Mutating a minibinder against a DUF4352 protein

The target is a DUF4352 domain-containing protein from Thermomonosporaceae.

Target sequence: MRPHAAAQVAAALCAALALGGATGCSDGPRPDRAAATTYDLPPRPVREGESPLHGRRARSADLEVTALGFRDGIREILGTHASMTPKGRYVRVRILAENRGRDIQIFDTWRQLLVTADGRAHSPDVNAIMVKRQPERLPIGAGVRVELDLWYDVPGQARVTGLRIVGSPPVGAVSDPPPADIPLP

Starting binder sequence: MSEFLKELFKFLDELEEDEKIKSPEEVNEKIEEFLKKKGKKLIKEKYQIILANGFITPMGIKD

Structure prediction before any mutation:
């Protein structure tokens, strides 16, 4: 049994109790710690060569995706044993995926599509996802946020216009929820 | 952005390039060590970062 969840839950409860989950402790004579004893981290800044996307986001069912950074025209990526080259060019989109629902949501990388000006939608590139060890199907707990990269191999002349995201279908549904588009540069 | 966050994000960038790390548990250990030196603790799983090398680090921080 891994202690990860127990340690985090215990620490979080202790931090919450410092603010007001419990009212049995006196807060009066202590120095003011301003209730700011815990942090939710902001997303990391854009990496070198990425274009910032300034918090553009969309929601499909309980999945909310914020586009954080965009890099186009990557000619190769480094794998463990050799570099990988695309058929066209690599495009990378760094995203923040958040589960806004109350149940675990499965984030399915393969269903998040890159839209180009010719109206085509492109699935993520299998080789790039594998080489960069990005997730394929990632459980995201209620209220949890995940920062990750999506990788695409796009024809050299196609112009990227958007990211089309789709959340988990509801229990028992026979089809995906409506997708939603995030404009890209 | 605070000086702490600048240092933390630089540290995370370095972890992404560290070939000696073999597991997510090792990533978490290194982050806990960094935070301890800064007087902070890793306390909850509200935010996860998947590094470019594919390791997942769940992060909440407290003073």
């Amino acid at each position: 049994m891994r202690p990860h969840a127990a340690a985090q839950v215990a620490a979080a409860l202790c931090a919450a109790l410092a603010l007001g989950g419990a009212t049995g402790c006196s807060d009066g004579p202590r120095p003011d710690r301003a209730a700011a004893t815990t942090y939710d981290l902001p997303p990391r800044p854009v990496r070198e060569g990425e274009s910032p996307l300034h918090g553009r986001r969309a929601r499909s069912a309980d999945l909310e995706v914020t586009a954080l950074g965009f890099r186009d025209g990557i000619r190769e990526i480094l794998g463990t044993h050799a570099s990988m080259t695309p058929k066209g060019r690599y495009v990378r989109v760094r995203i923040l995926a958040e589960n806004r629902g109350r149940d675990i949501q499965i984030f399915d990388t393969w269903r998040q599509l890159l839209v180009t000006a010719d109206g085509r939608a492109h699935s993520p590139d299998v080789n790039a996802i594998m080489v960069k060890r990005q997730p394929e199907r990632l459980p995201i707990g209620a209220g949890v946020r995940v920062e990750l990269d999506l990788w695409y191999d796009v024809p050299g002349q196609a112009r990227v216009t958007g990211l089309r995201i789709v959340g988990s279908p509801p229990v028992g549904a026979v089809s995906d929820p409506p997708p939603a588009d995030i404009p890209l540069p | 952005m605070s000086e702490f966050l600048k240092e933390l994000f630089k540290f995370l960038d370095e972890l992404e390039e560290d070939e000696k790390i073999k597991s997510p548990e090792e990533v978490n250990e290194k982050i806990e060590e960094f935070l301890k030196k800064k007087g902070k603790k890793l306390i909850k799983e509200k935010y996860q970062i998947i590094l470019a090398n594919g390791f997942i680090t769940p992060m909440g921080i407290k003073d």

Every structure and every verdict on binding here comes from computation, not from experiment.

The first mutant, I43V/I61R, leaves predicted binding essentially unchanged and is not kept. Binder Ile61 makes a backbone hydrogen bond with target Tyr39 and rests against Tyr39 and Leu41, whereas Arg61 finds no lasting partner. The binder shifts and its Asp63 lets go, but its Val43 settles on target Thr38 and its Asn53 bonds to target Arg133, which may compensate.

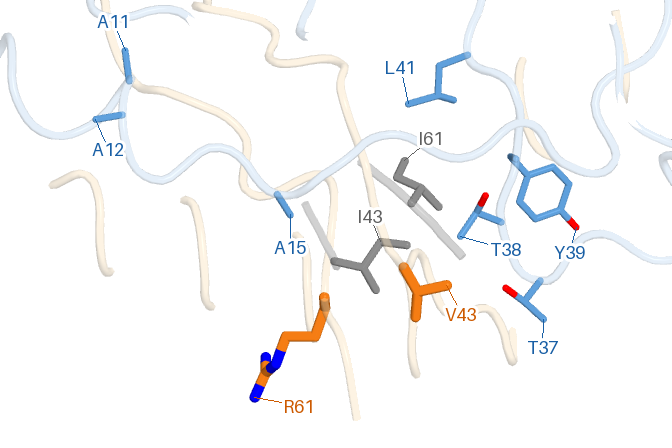
I43V/I61R, with old side chains gray, new ones orange, and target residues, including Thr38, Tyr39 and Leu41, blue. These views use one predicted model apiece and draw its polar contacts as dashes; the text counts only contacts that most of the models share.

K46F ranks lower than the starting design. Lys46, in a binder loop, forms a salt bridge with target Asp40 and a backbone hydrogen bond with target Arg145. Phenylalanine cannot supply the charge, which may matter in this pose, but the mutant cannot be placed reliably enough to tell.

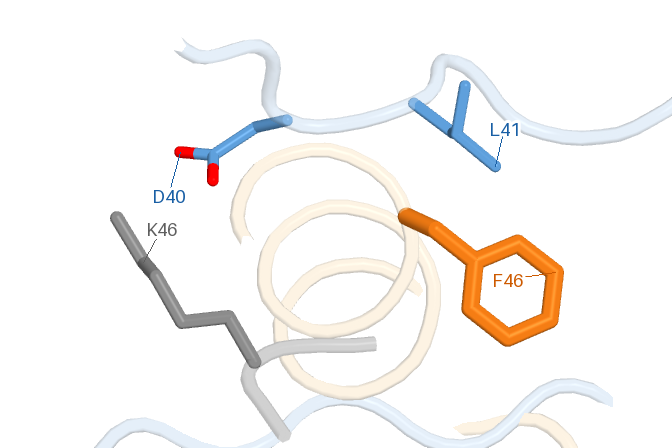
K46F, overlaid on the earlier pose, beside target Asp40 and Leu41.

Y47R/Q48W comes out ahead in the prediction and becomes the working design. In the binder's second strand, Tyr47 lies against target Leu41, Leu96 and Arg145 and bonds to Glu147, while binder Gln48 pairs with the backbone of target Arg145 and Glu147. After the mutations the pose moves, and both new residues only graze Arg145, so these contacts do not explain the gain.

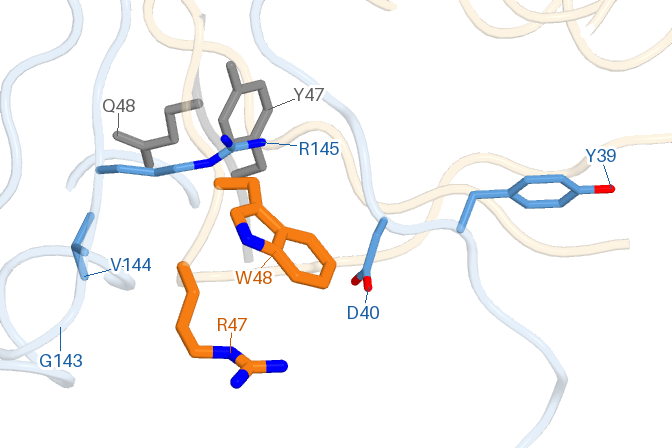
Y47R/Q48W near target Tyr39, Asp40 and Arg145, with the old binder overlaid on the new pose.

K46F, tried on this new background, is again inferior by the score. Binder Lys46 now only brushes target Val144, so a lost salt bridge cannot be the general explanation. Phe46 bonds to the backbone of target Arg145, but binder Lys40 loses its hydrogen bond and packing with target Tyr39, a possible source of the cost.

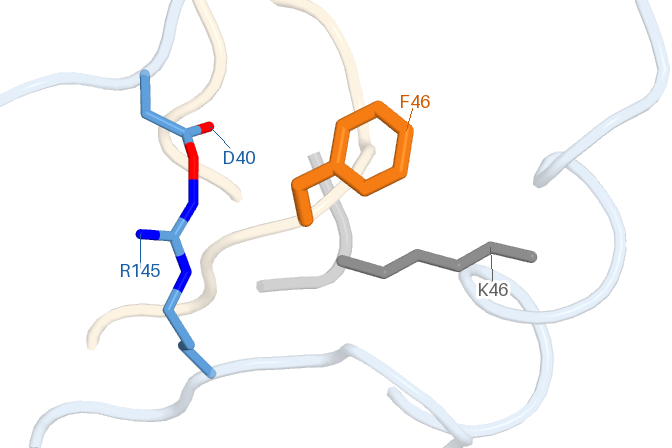
K46F near target Asp40 and Arg145, with the old binder overlaid on the new pose.

With N28Y/N53E, predicted binding is sharply reduced, and no dependable pose emerges. In the working design, Asn28 of the second helix has no stable target contact, and loop residue Asn53 lightly touches target Arg133. An acid near that arginine looks attractive, but proximity does not guarantee a salt bridge.

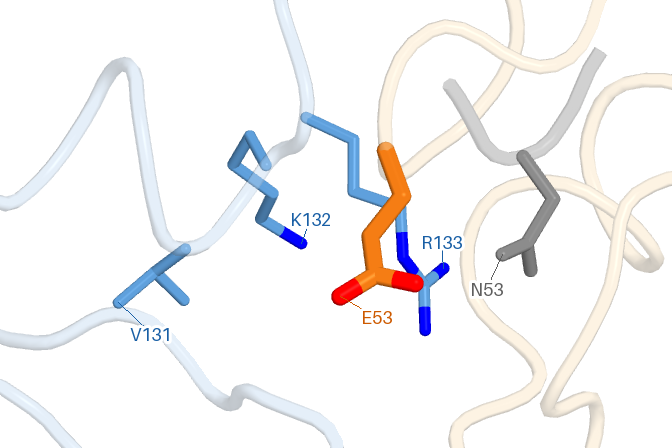
N53E, overlaid on the earlier pose, near target Val131, Lys132 and Arg133.

N28L/N53D also falls far behind in the prediction, again without a reliable pose. Both mutants put an acid at binder position 53 and a larger, more hydrophobic residue at 28, so the two effects cannot be separated.

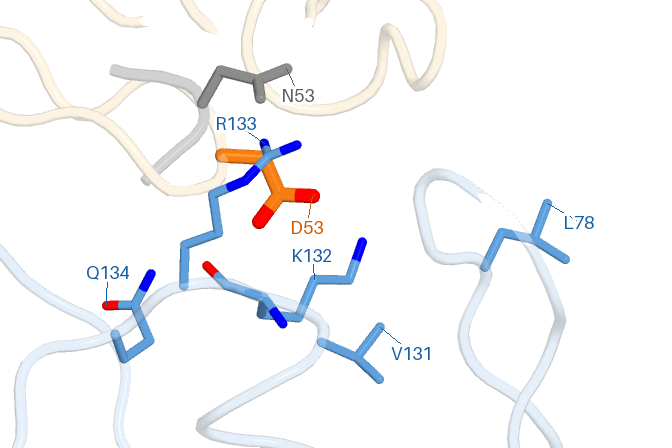
N53D, overlaid on the earlier pose, near target Lys132, Arg133 and Gln134.

L5V/F55D ranks lower. In the binder's first helix, Val5 keeps leucine's contact with target Pro42 and adds Leu41. In the third strand, Phe55 lies against target Arg133, whereas Asp55 holds nothing. Aromatic rings pack well on arginine, so this loss may be responsible, although neither mutation is tested alone.

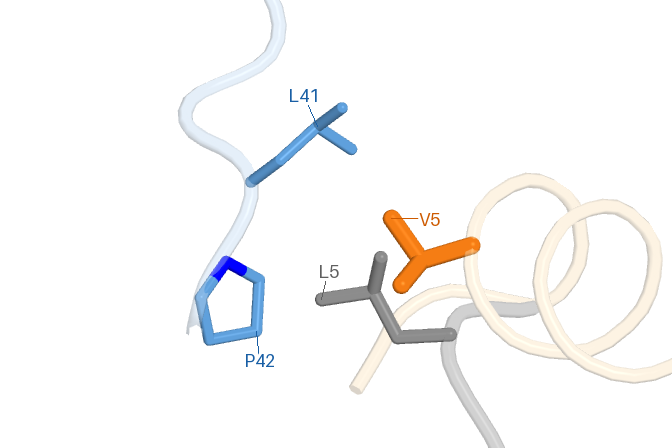
L5V beside target Leu41 and Pro42.

N28W/P58M is inferior by the score. Neither binder position engages the target consistently, before or after, so the contacts offer no explanation. An effect on the binder's own fold is possible.

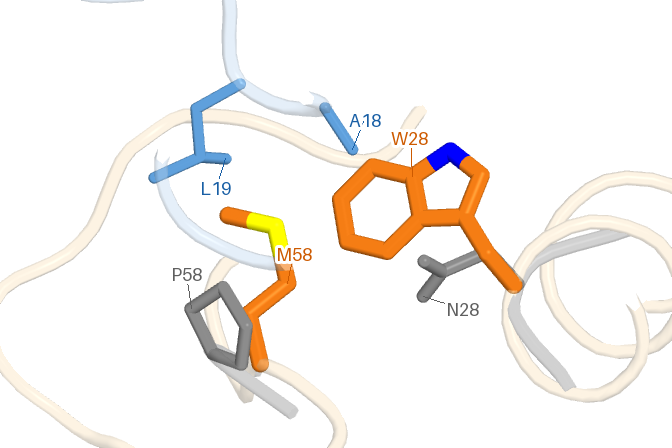
N28W/P58M with target Ala18 and Leu19, the old binder overlaid on the new pose.

F9L/P24L greatly reduces predicted binding and leaves the pose uncertain. Binder Phe9 covers target Pro42, Arg44 and Pro45, a surface that leucine may fit less well. Binder Pro24 has no regular target partner, but it could shape the second helix, so either mutation may be at fault.

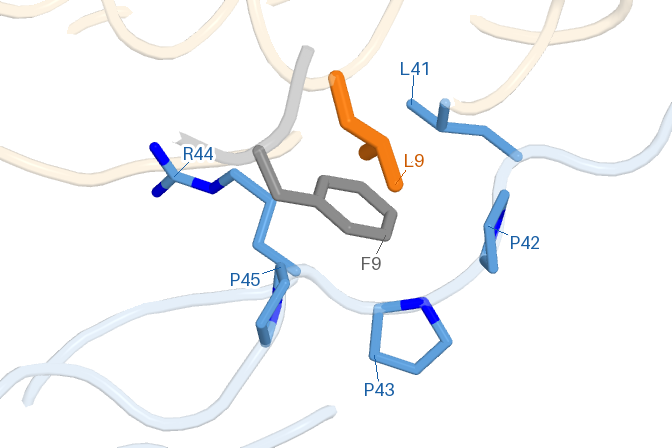
F9L beside the target stretch from Leu41 to Pro45.

A52S improves predicted binding and is carried forward. Ala52, in a binder loop, makes no persistent contact, while serine just reaches target Arg47, Lys132, Gln134 and Asp149. A small hydroxyl group plausibly suits these polar surroundings, though the contacts are faint.

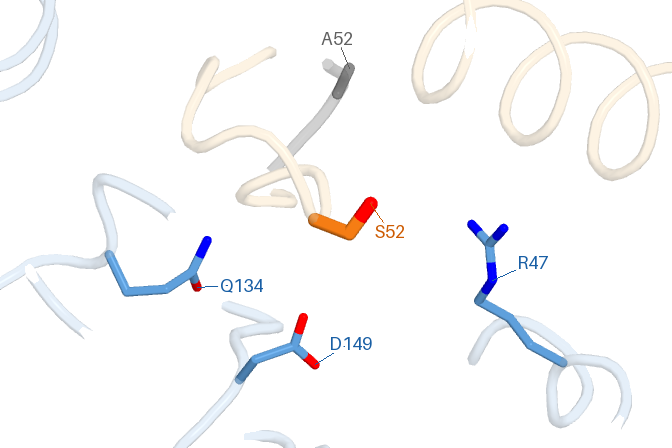
A52S near target Arg47, Gln134 and Asp149, with the old binder overlaid on the new pose.

L5E/K46F ranks higher, and both mutations join the working design. Binder Glu5 retains leucine's contact with target Pro42 and adds packing and a hydrogen bond with Tyr39. Along the same helix, Phe4, Leu8 and Phe9 gain contacts with target Tyr39, Leu41 and Pro43, respectively, although binder Lys40 and Asp63 lose their bonds to Tyr39. Phe46 preserves the backbone bond to target Arg145. K46F alone ranks lower on earlier backgrounds, but neither mutation is isolated on this one, so the gain belongs to the pair.

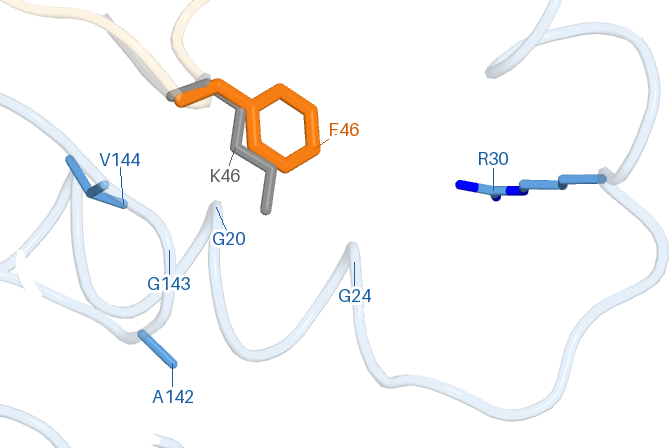
K46F near target Ala142, Gly143 and Val144.

I61V comes out far behind in the prediction. Binder Val61 keeps the backbone bond and packing with target Tyr39 but, being a carbon smaller, loses Leu41. Spanning both residues appears important here. The earlier tolerance of arginine, in a shifted pose, suggests that this need depends on the background.

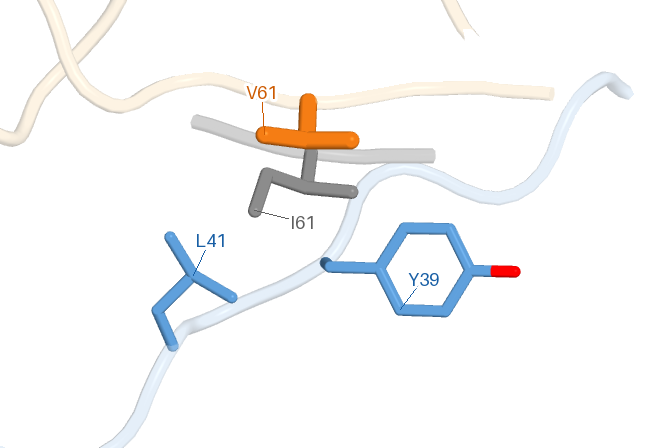
I61V beside target Tyr39 and Leu41.

With F9Y/I43V, predicted binding is about unchanged, so the working design stands. Binder Tyr9 covers much the same surface as phenylalanine and hydrogen bonds to the backbone of target Pro42, while binder position 43 stays unengaged. Binder Trp48 loses its contact with target Ala16, perhaps offsetting the new bond.

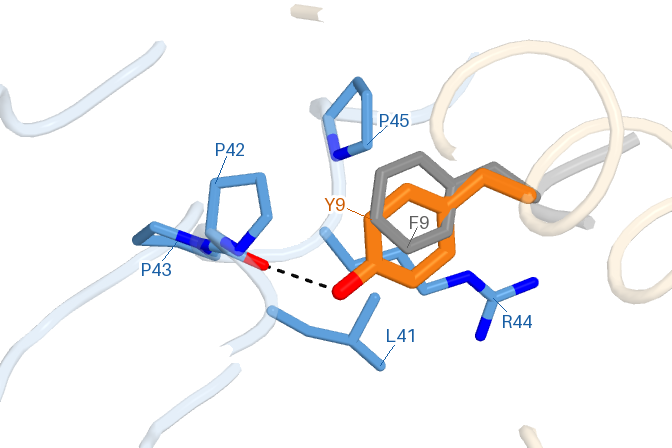
F9Y beside target Leu41, Pro42, Pro43, Arg44 and Pro45.

P24D ranks far lower, and its position on the target cannot be modelled with confidence. Binder Pro24 has no lasting target contact to lose, so the cause probably lies within the binder. Proline restricts the backbone and may help set up the second helix, which would also fit the result for F9L/P24L.

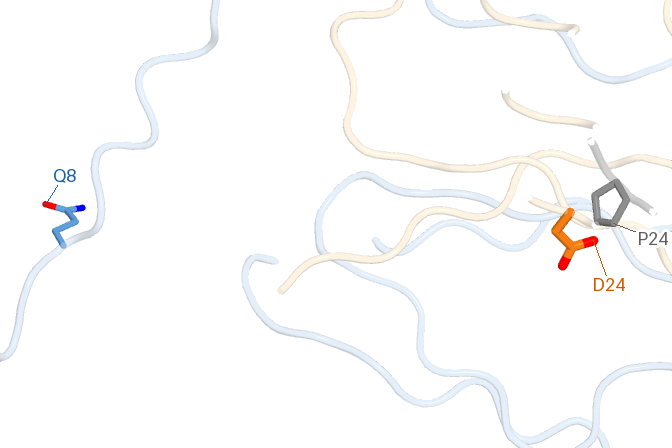
P24D, shown with target Gln8.

F9Y/I61V is far inferior by the score. Binder Tyr9 again bonds to target Pro42, and binder Val61 this time packs against target Leu41 but not Tyr39, though its backbone bond survives. As I61V alone causes a large drop, the smaller side chain is the probable cause.

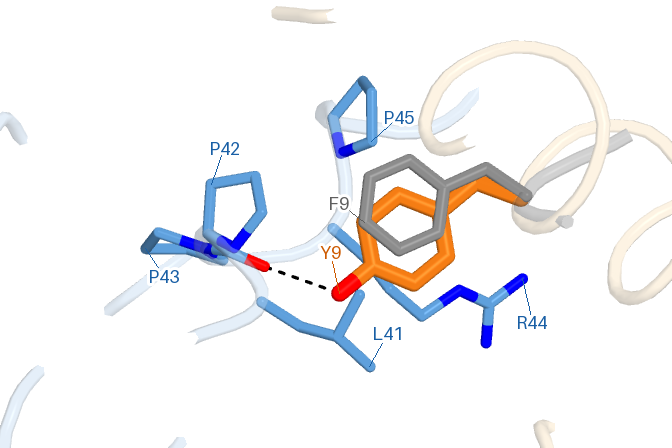
F9Y beside the target stretch from Leu41 to Pro45.

D13E comes out about level in the prediction and is not adopted. Asp13, in the binder's first helix, forms a salt bridge with target Arg44, whereas the longer Glu13 only skims that residue. Binder Phe9 also loses its contact with target Pro43. The exact geometry of this bridge seems unimportant, at least while the negative charge remains.

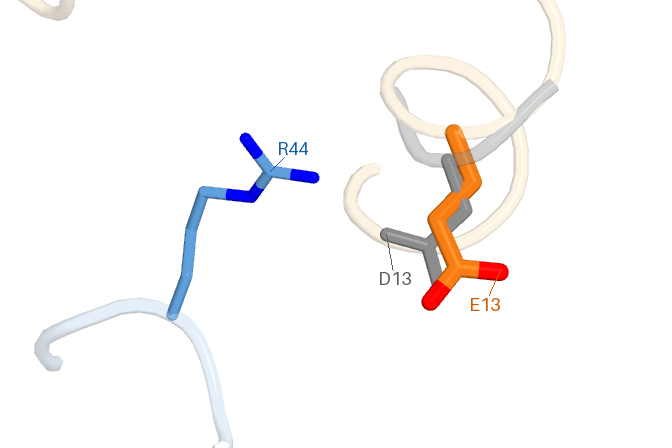
D13E beside target Arg44.

F46R leaves predicted binding much as it is, and the working design retains Phe46. Both residues make the same backbone hydrogen bond with target Arg145. That bond needs no particular side chain, which may explain why such different residues are interchangeable on this background.

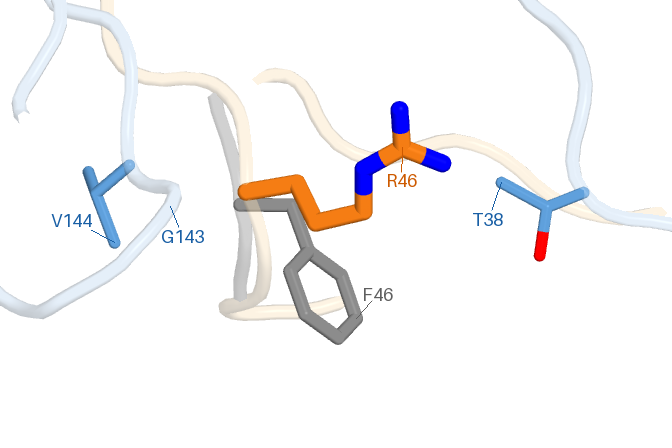
F46R near target Thr38, Gly143 and Val144.

With S52Y, predicted binding is greatly reduced. Of the four polar target residues within reach of binder Ser52, tyrosine brushes only Gln134. The pose shifts, binder Phe9 and Arg47 lose contacts with target Leu41, and binder Phe46 loses its backbone bond to target Arg145. The ring is probably too bulky for a site that accepts alanine or serine.

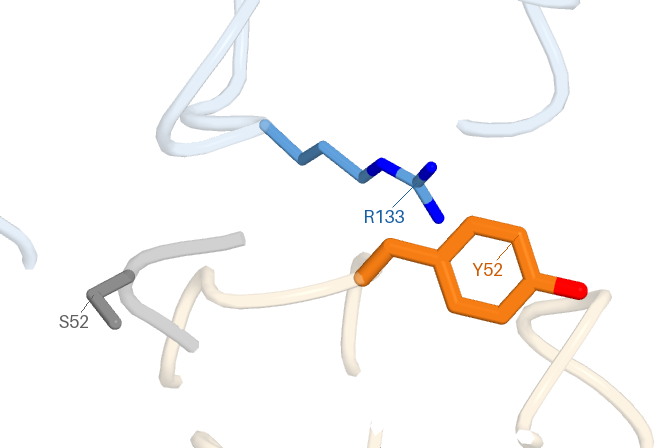
S52Y near target Arg133, with the old binder overlaid on the new pose.

The best design overall carries L5E/K46F/Y47R/Q48W/A52S. It ranks far higher than the starting binder, and its interface is predicted with confidence.

Final binder sequence: MSEFEKELFKFLDELEEDEKIKSPEEVNEKIEEFLKKKGKKLIKEFRWIILSNGFITPMGIKD

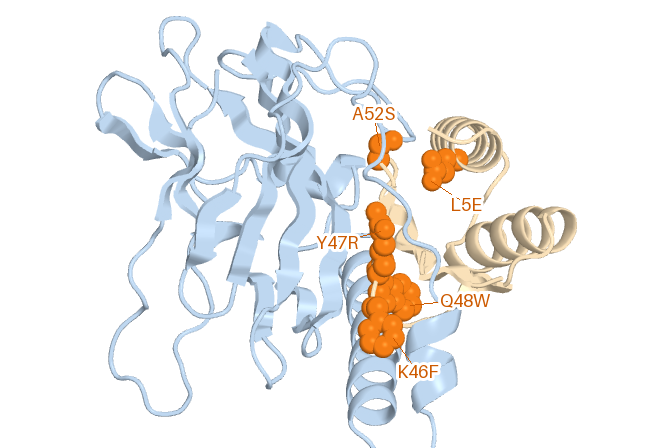
The final complex, with the target pale blue, the binder pale orange, and side chains that differ from the start as orange spheres.

The predictions favor a binder that pairs its second strand with the target backbone at Arg145 and Glu147 and adds hydrophobic packing alongside. Binder Trp48 lies against target Ala16, Leu17 and Val146, and binder Ile50 against target Pro135, Val146 and Leu148. Binder Arg47, introduced together with Trp48, bonds to the backbone of target Leu41 and Pro42, despite the like charge of nearby Arg145.

They also favor covering the target loop from Tyr39 to Pro45. On the binder, this means an aromatic ring at position 9, an isoleucine at 61 spanning target Tyr39 and Leu41, and a glutamate at 5 bonding to Tyr39, with acids at 13 and 16 facing target Arg44. Binder position 52 does best with a small polar side chain, while 46 accepts phenylalanine or arginine in the final design. The predictions argue against shortening Ile61, placing a bulky ring at 52, or replacing Pro24. They also disfavor acids at binder positions 53 and 55 and large hydrophobic residues at 28, although these appear only in double mutants.